The target is the FlgN protein from Planctomycetaceae, or possibly one domain of it.

Target sequence: MHAEQTASTQANDQQMQGQLVGIIKDLEPIQTQLLALYQEKSKALKQVDVKRIDQLAVVEEELTRELQFVLLRRQQLLQAAEQRGLPSGSLQELLTGMGVPESAAIFQQIDEAQQRSQQLRHESWVQWIVSQRSYQHYSQILELIAHAGQKVPTYSRGQNESSTGGAIFDASA

The site is mostly helical. It runs from a leucine-rich patch around target L27, L34, L67 and L120, past R121, to a face bearing W125, W128 and Q132. The starting design is a 79-residue minibinder that meets it mainly with helix 3, supported by helix 2 and a short tail.

Starting design: MTEEERRELREVSEALLEDLERLQGGESISPEAEEEFRRYAEEIVRDSRDADEFAARIMILVVLFVLYVFMERLFRRLL

The two are predicted to dock like this:
Amino acid sequence: MHAEQTASTQANDQQMQGQLVGIIKDLEPIQTQLLALYQEKSKALKQVDVKRIDQLAVVEEELTRELQFVLLRRQQLLQAAEQRGLPSGSLQELLTGMGVPESAAIFQQIDEAQQRSQQLRHESWVQWIVSQRSYQHYSQILELIAHAGQKVPTYSRGQNESSTGGAIFDASA
Amino acid sequence: MTEEERRELREVSEALLEDLERLQGGESISPEAEEEFRRYAEEIVRDSRDADEFAARIMILVVLFVLYVFMERLFRRLL
């Protein structure tokens, strides 16, 4: 009786460990590619390379979608752990609760993934600052060009009422 | 723009930030990110020539901020 429960529990724990290892293995290239992508995006933004920015946005969307799938797999694994009465607050807690020794390589791999996650959080901040600065700069340049050419272009779509809206700037806003 | 119009636009920017915080579903936005949002919003209020220019520029700020919040949260939740 106890031998059957022990064998079934070991098989289930082994399956959960395999799922956890797969999550970490799949996460590494996604995080690494996003880190490299943000370096390229910062360069493209500073150079006003619109074609490159568009290309990078497609790649970023794809990687983000893959990351969301990994997050879903993590959530499902932790929910399964909770249903079995295992620690479910994090992947590290789950491993510890399953009795995986602290010397196991997976703990090092999780630590490396956490470091990449910290780097990505910082890079998302940098991307916000750089992107906001770049778009604000572009808007100021476009506004200066529009004012220099005030004689001709009329492109209003409901902008040109009241004293607050007297500019000949694009009315699509 | 008049100083009264700029004050009204600052109120709009604060209302937008409050709405964004409400949409986070109970997860708070960091004080540092809120401070930077306010800093950029003030620059937009100061530099915009009319309400239409403000609307265009503040929309860009909001979109980029939402993207930042989304990506930062995604990266934070991975482990």

All structures and effects on binding here are computed, not measured, and reflect a model's judgment of each interface. Changes always refer to binder residues.

## Variant 1

Per the model, binding after E35->A/R76->A moves upward relative to the starting design. Position 35, in helix 2, has no lasting target contact before or after. In helix 3, binder R76 lies against target R121, putting positive charges close together, while alanine keeps the packing without the charge. Relief of that repulsion is the likely benefit, though neither change is tested alone. Both carry forward into the running best.

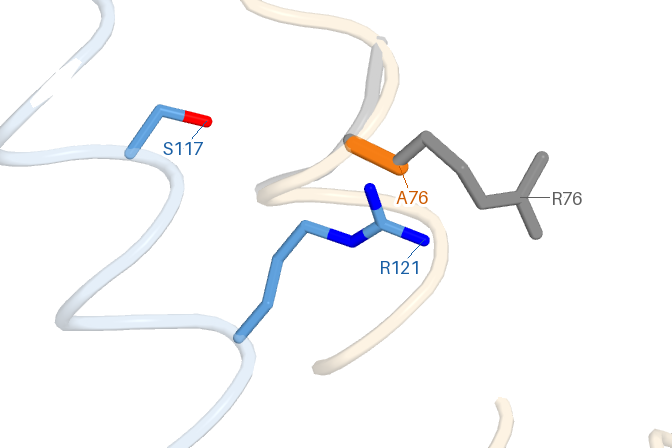
R76->A beside target S117 and R121, with the old side chain gray, the new one orange and target residues blue. In every panel, a dashed line is a polar contact in that particular model; the text counts only contacts that most of the models share.

## Variant 2

The F65->L/M71->I variant is predicted to bind much worse than the running best. Both helix 3 positions keep their partners, target W128 and T64 respectively, but binder Y40 loses target R133 and binder L64 loses target Q132. Leucine offers the tryptophan less surface, and isoleucine branches near the backbone, so either may disturb the fit.

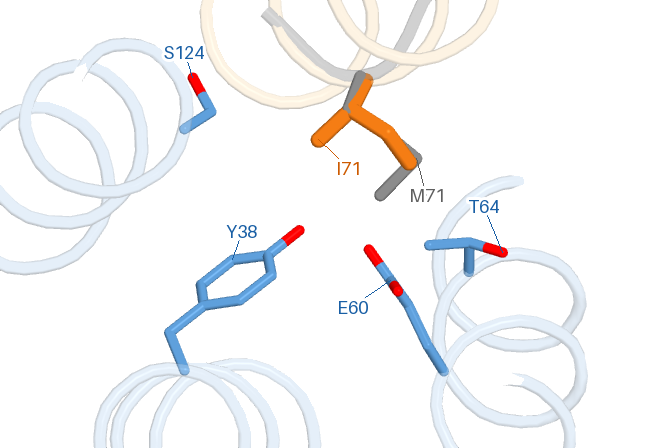
M71->I with target Y38, E60, T64 and S124.

## Variant 3

The D47->N/R57->K/L74->I substitutions reduce predicted affinity. Position 47 gives up a faint contact with target Q140. Binder R57 hydrogen-bonds to target Q136 and rests on Q140, whereas the shorter lysine only grazes target S139. Isoleucine at 74 keeps target L67 and Q68 but misses L71. These losses seem to outweigh a new contact between binder F37 and target W128.

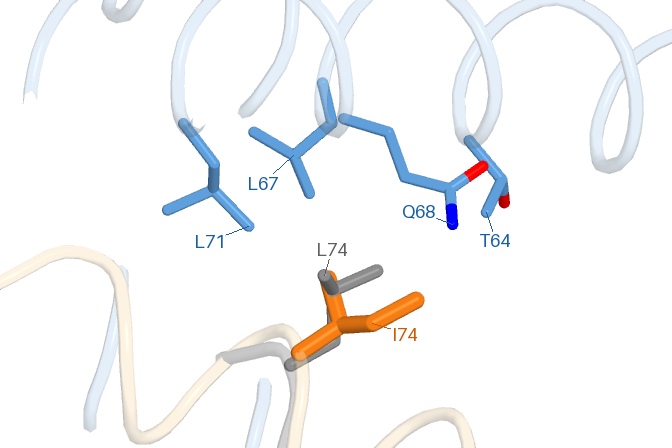
L74->I with target T64, L67, Q68 and L71.

## Variant 4

After F70->L/M71->P/E72->S, modelled binding falls steeply, and the binder cannot be placed reliably. In the running best, F70 brushes target T64 and Q68, M71 sits on target T64, and E72 forms a salt bridge with target R121. Serine cannot supply that charge, and proline probably disrupts helix 3.

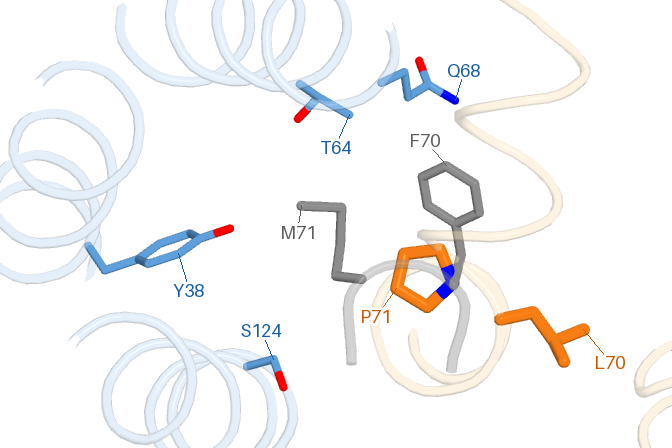
M71->P and F70->L overlaid on the earlier pose, with target Y38, T64, Q68 and S124.

## Variant 5

The L61->V/E72->R variant is expected to bind far worse, with no dependable binding geometry. Valine shortens a side chain that lay against target Q132. Arginine at 72 puts a positive charge where glutamate paired with target R121, plausibly turning attraction into repulsion.

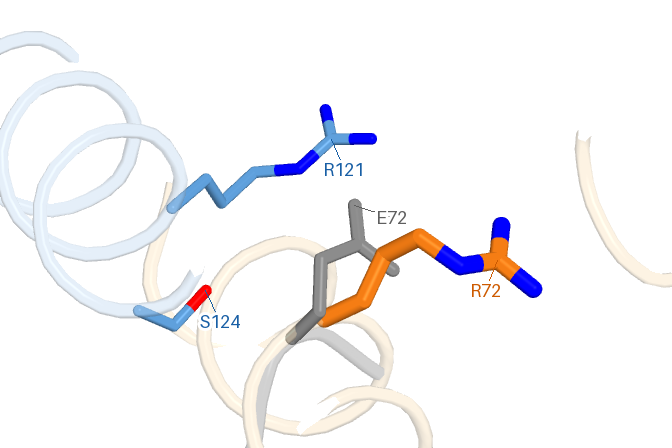
E72->R overlaid on the earlier pose, with target R121 and S124.

## Variant 6

The Y40->Q/R77->S/L79->N substitutions enhance predicted affinity. In helix 2, glutamine keeps target Q132 but lets go of I129 and R133. Binder R77 only skimmed target L71 and R74, while S77 makes a backbone hydrogen bond with that arginine.

At the tail, L79 packed against target A113 and Q114, with a backbone hydrogen bond to target R74. N79 hydrogen-bonds to target R74 and the G89 backbone, rests on S90, and makes a backbone hydrogen bond with Q114. Binder L78 trades target Q31 and L67 for A113, and binder I60 eases off target Y135. A polar tail may suit this edge of the site, though the credit cannot be divided. All three changes join the running best.

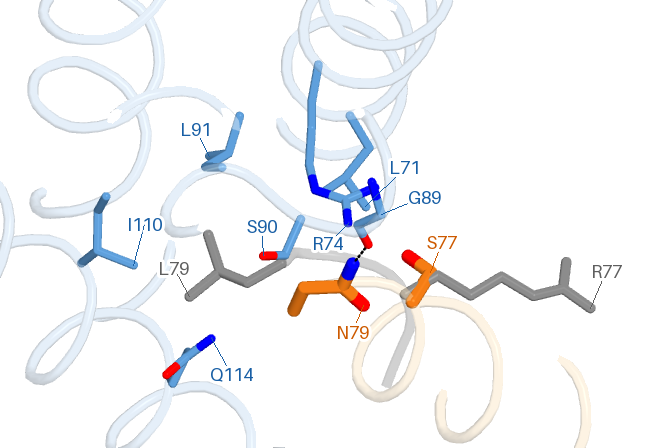
L79->N and R77->S with target L71, R74, G89, S90, L91, I110 and Q114.

## Variant 7

Per the model, L64->M/M71->K/L74->I moves binding sharply downward. Position 64 keeps target S131 but swaps Q132 for Y135, and I74 again misses target L71. Lysine at 71 leaves target T64 and forms a salt bridge with target E60, but also approaches the positive target K41, which may offset that attraction.

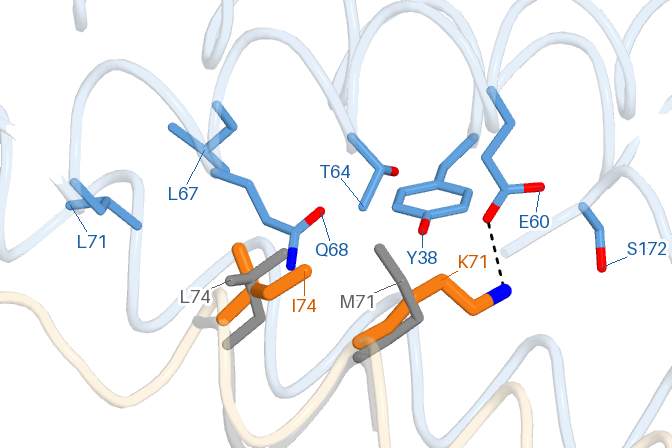
L74->I and M71->K with target Y38, E60, T64, L67, Q68, L71 and S172.

## Variant 8

The E53->S/M71->K/F75->Y variant is predicted to bind much worse. Serine removes a like-charge pairing with target E143, but also the packing there. Binder K71 again sits by target K41 and E60.

Binder F75 fills a pocket made by target L34, Y38, L67, L120, R121 and S124. Tyrosine hydrogen-bonds to target Y38 but loses L34. The binder shifts, and its R49 loses a hydrogen bond to target H147. The added hydroxyl may fit poorly among the leucines.

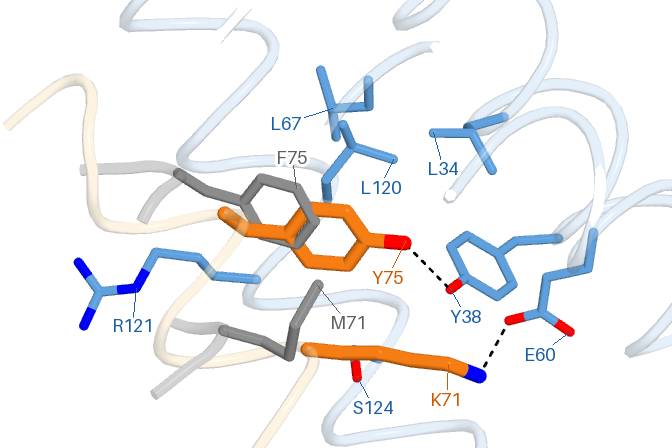
F75->Y and M71->K with target L34, Y38, E60, L67, L120, R121 and S124.

## Variant 9

The E43->I/R57->N/F75->Y substitutions greatly reduce computed affinity and leave the binder's placement uncertain. E43 had no stable contact to lose. Asparagine is probably too short to copy R57's packing along target Q136 and Q140, and tyrosine again brings a polar group to the phenylalanine's pocket.

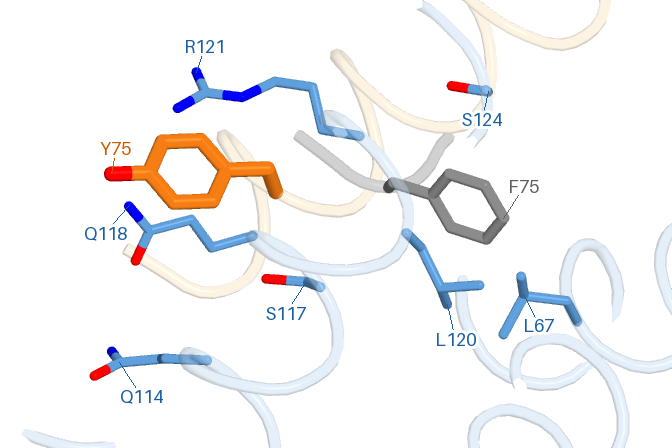
F75->Y with target L67, Q114, S117, Q118, L120, R121 and S124.

## Variant 10

With E32->A/D47->T/F75->Y, modelled binding drops far below the running best, and no trustworthy complex emerges. Binder E32 and D47, both in helix 2, only brushed target W125 and Q140 respectively. That makes the deeply engaged position 75 the likeliest cause, although it is not isolated.

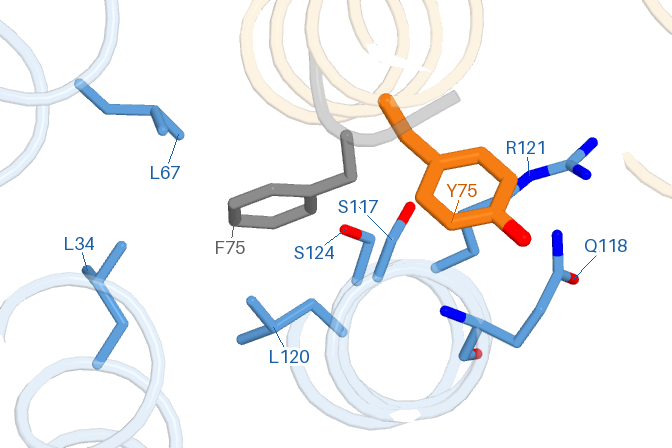
F75->Y overlaid on the earlier pose, with target L34, L67, S117, Q118, L120, R121 and S124.

## Variant 11

The D47->T/L67->S/F75->Y variant is expected to bind far worse. T47 loses the light touch on target Q140. Binder position 67, previously without a regular partner, now hydrogen-bonds to target K41 and E60. However, Y75 leaves the leucines for target S117, Q118 and R121, and the shifted binder loses contacts with target Q136 and H147. The new hydrogen bonds apparently cannot make up for this.

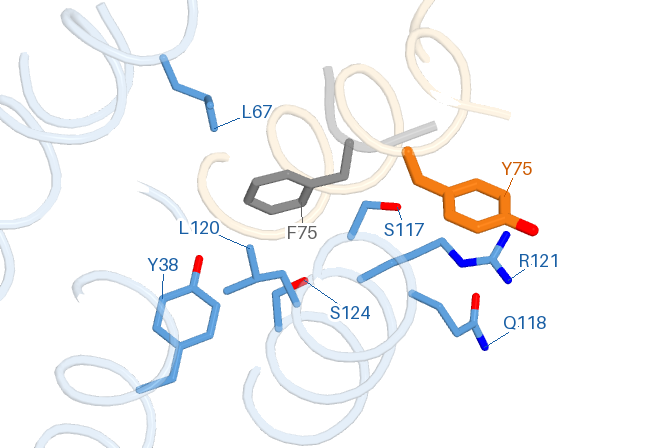
F75->Y with target Y38, L67, S117, Q118, L120, R121 and S124.

## Variant 12

The I60->V/L74->I/F75->Y substitutions cut predicted affinity heavily, giving no reliable pose. I60 had only glancing contacts with target Q132, Y135 and Q136. The other changes alter neighbors that both pack against target L67, so the damage more plausibly lies there.

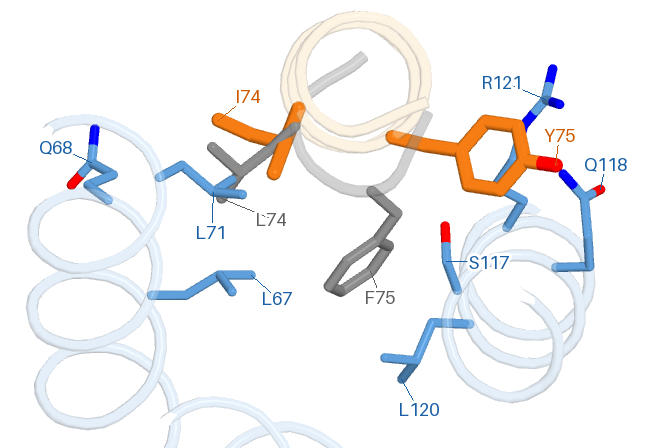
F75->Y and L74->I overlaid on the earlier pose, with target L67, Q68, L71, S117, Q118, L120 and R121.

## Variant 13

Per the model, binding after Q40->H/F65->I/Y68->F moves far downward, and the binder finds no convincing position. Q40 lay against target Q132, F65 against W128, and Y68 against S124, W125 and W128. Losing the ring at 65 or the hydroxyl at 68 could weaken the fit around the tryptophans, but histidine at 40 may also contribute.

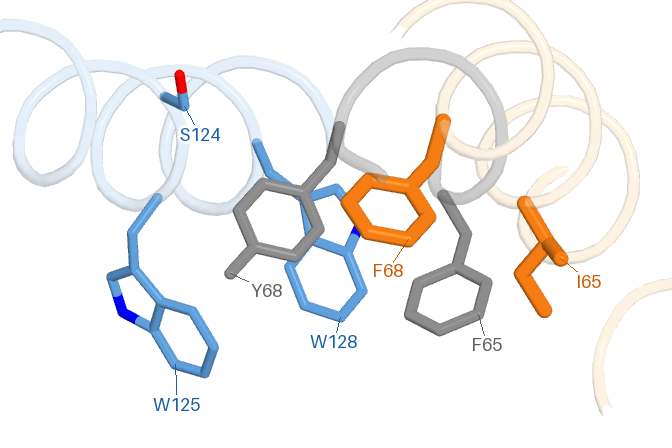
Y68->F and F65->I overlaid on the earlier pose, with target S124, W125 and W128.

## Variant 14

The L74->N/F75->N variant is predicted to bind much worse, without a credible placement. The original pair covers target L34, L67, L71 and L120. Small polar amides would cover less of this hydrophobic surface and find few hydrogen-bond partners on it.

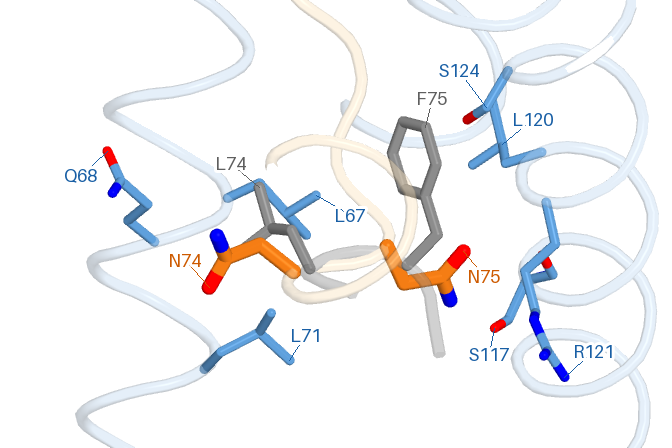
F75->N and L74->N overlaid on the earlier pose, with target L67, Q68, L71, S117, L120, R121 and S124.

## Variant 15

The E32->A/M71->K substitutions strongly reduce modelled affinity. Position 32 grazes target W125 either way, which points toward position 71. Lysine leaves target T64, touches S124, and again bridges to E60 near K41. Despite added packing on target Y135 and R121, binder F75 loses target L34 and binder R49 loses its hydrogen bond to target H147. Given the isoleucine and proline variants too, this spot seems to prefer a flexible, uncharged side chain.

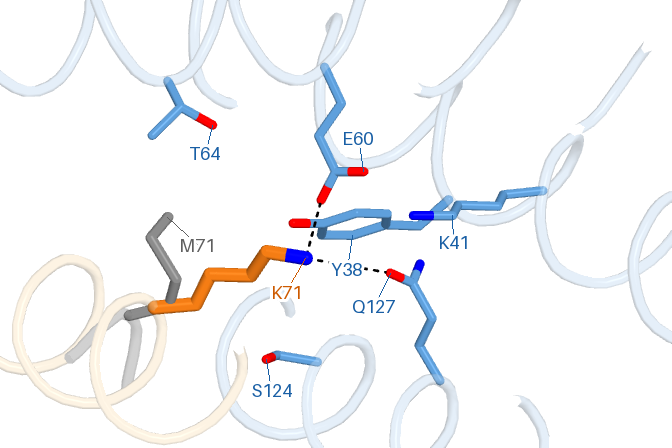
M71->K with target Y38, K41, E60, T64, S124 and Q127.

## Variant 16

After I60->T/L61->A/F75->Y, computed binding falls sharply. T60 settles against target Y135, but A61 trades leucine's packing on target W128 and Q132 for a backbone hydrogen bond with W128. Y75 again moves out to target S117, Q118 and R121, and the binder shifts, losing contacts with target Q136 and H147. Both the pocket and the tryptophan face appear less well covered.

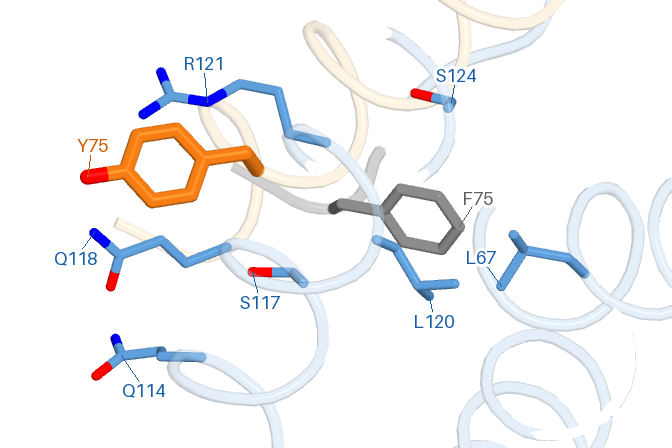
F75->Y with target L67, Q114, S117, Q118, L120, R121 and S124.

## Variant 17

The E53->S/R73->A variant is expected to bind far worse, and its pose is uncertain. E53 packed against the like-charged target E143, and R73 had no persistent target contact. These contacts do not explain so large a loss.

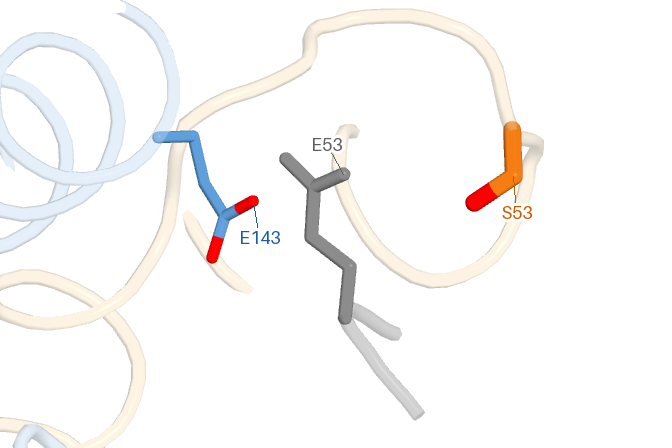
E53->S overlaid on the earlier pose, with target E143.

## The overall best

Variant 6 is the overall best, carrying E35->A/Y40->Q/R76->A/R77->S/L79->N. It is predicted to bind far better than the starting design, with a confidently modelled interface.

Final design: MTEEERRELREVSEALLEDLERLQGGESISPEAEAEFRRQAEEIVRDSRDADEFAARIMILVVLFVLYVFMERLFASLN

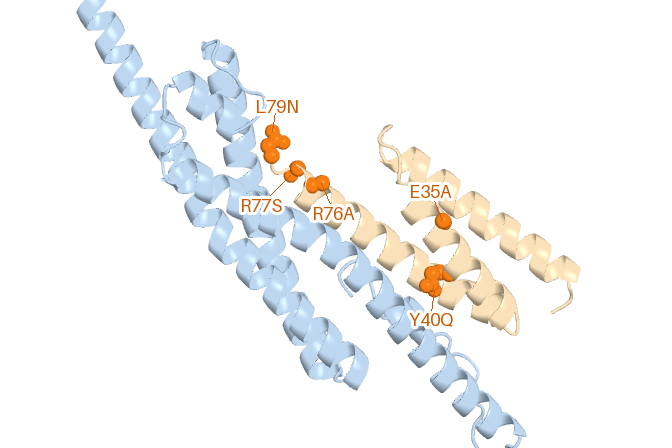
The whole final complex, with the target pale blue, the binder pale orange and side chains that differ from the start as orange spheres.

## What this target wants

The predictions favor a largely hydrophobic helix 3, though every change came in combination, so single-position preferences remain inferences. Binder F75 fills the pocket around target L34, L67 and L120, with L74 and a flexible, neutral M71 alongside. Binder L61, F65 and Y68 cover target W128 with bulky aliphatic and aromatic side chains, and binder L64 meets target S131 and Q132.

Near target R121, the predictions favor an acidic residue at 72 and a small neutral one at 76. At the edges they favor polar groups: Q40 against target Q132, a long R57 along target Q136 and Q140, R49 reaching target H147, and S77 and N79 hydrogen-bonding around target R74.

They argue against tyrosine or asparagine at 75, isoleucine or asparagine at 74, lysine, isoleucine or proline at 71, smaller side chains at 61 and 65, and positive charge facing target R121. Removing a like charge is no guarantee of a predicted gain, as both variants with serine at 53 fare far worse.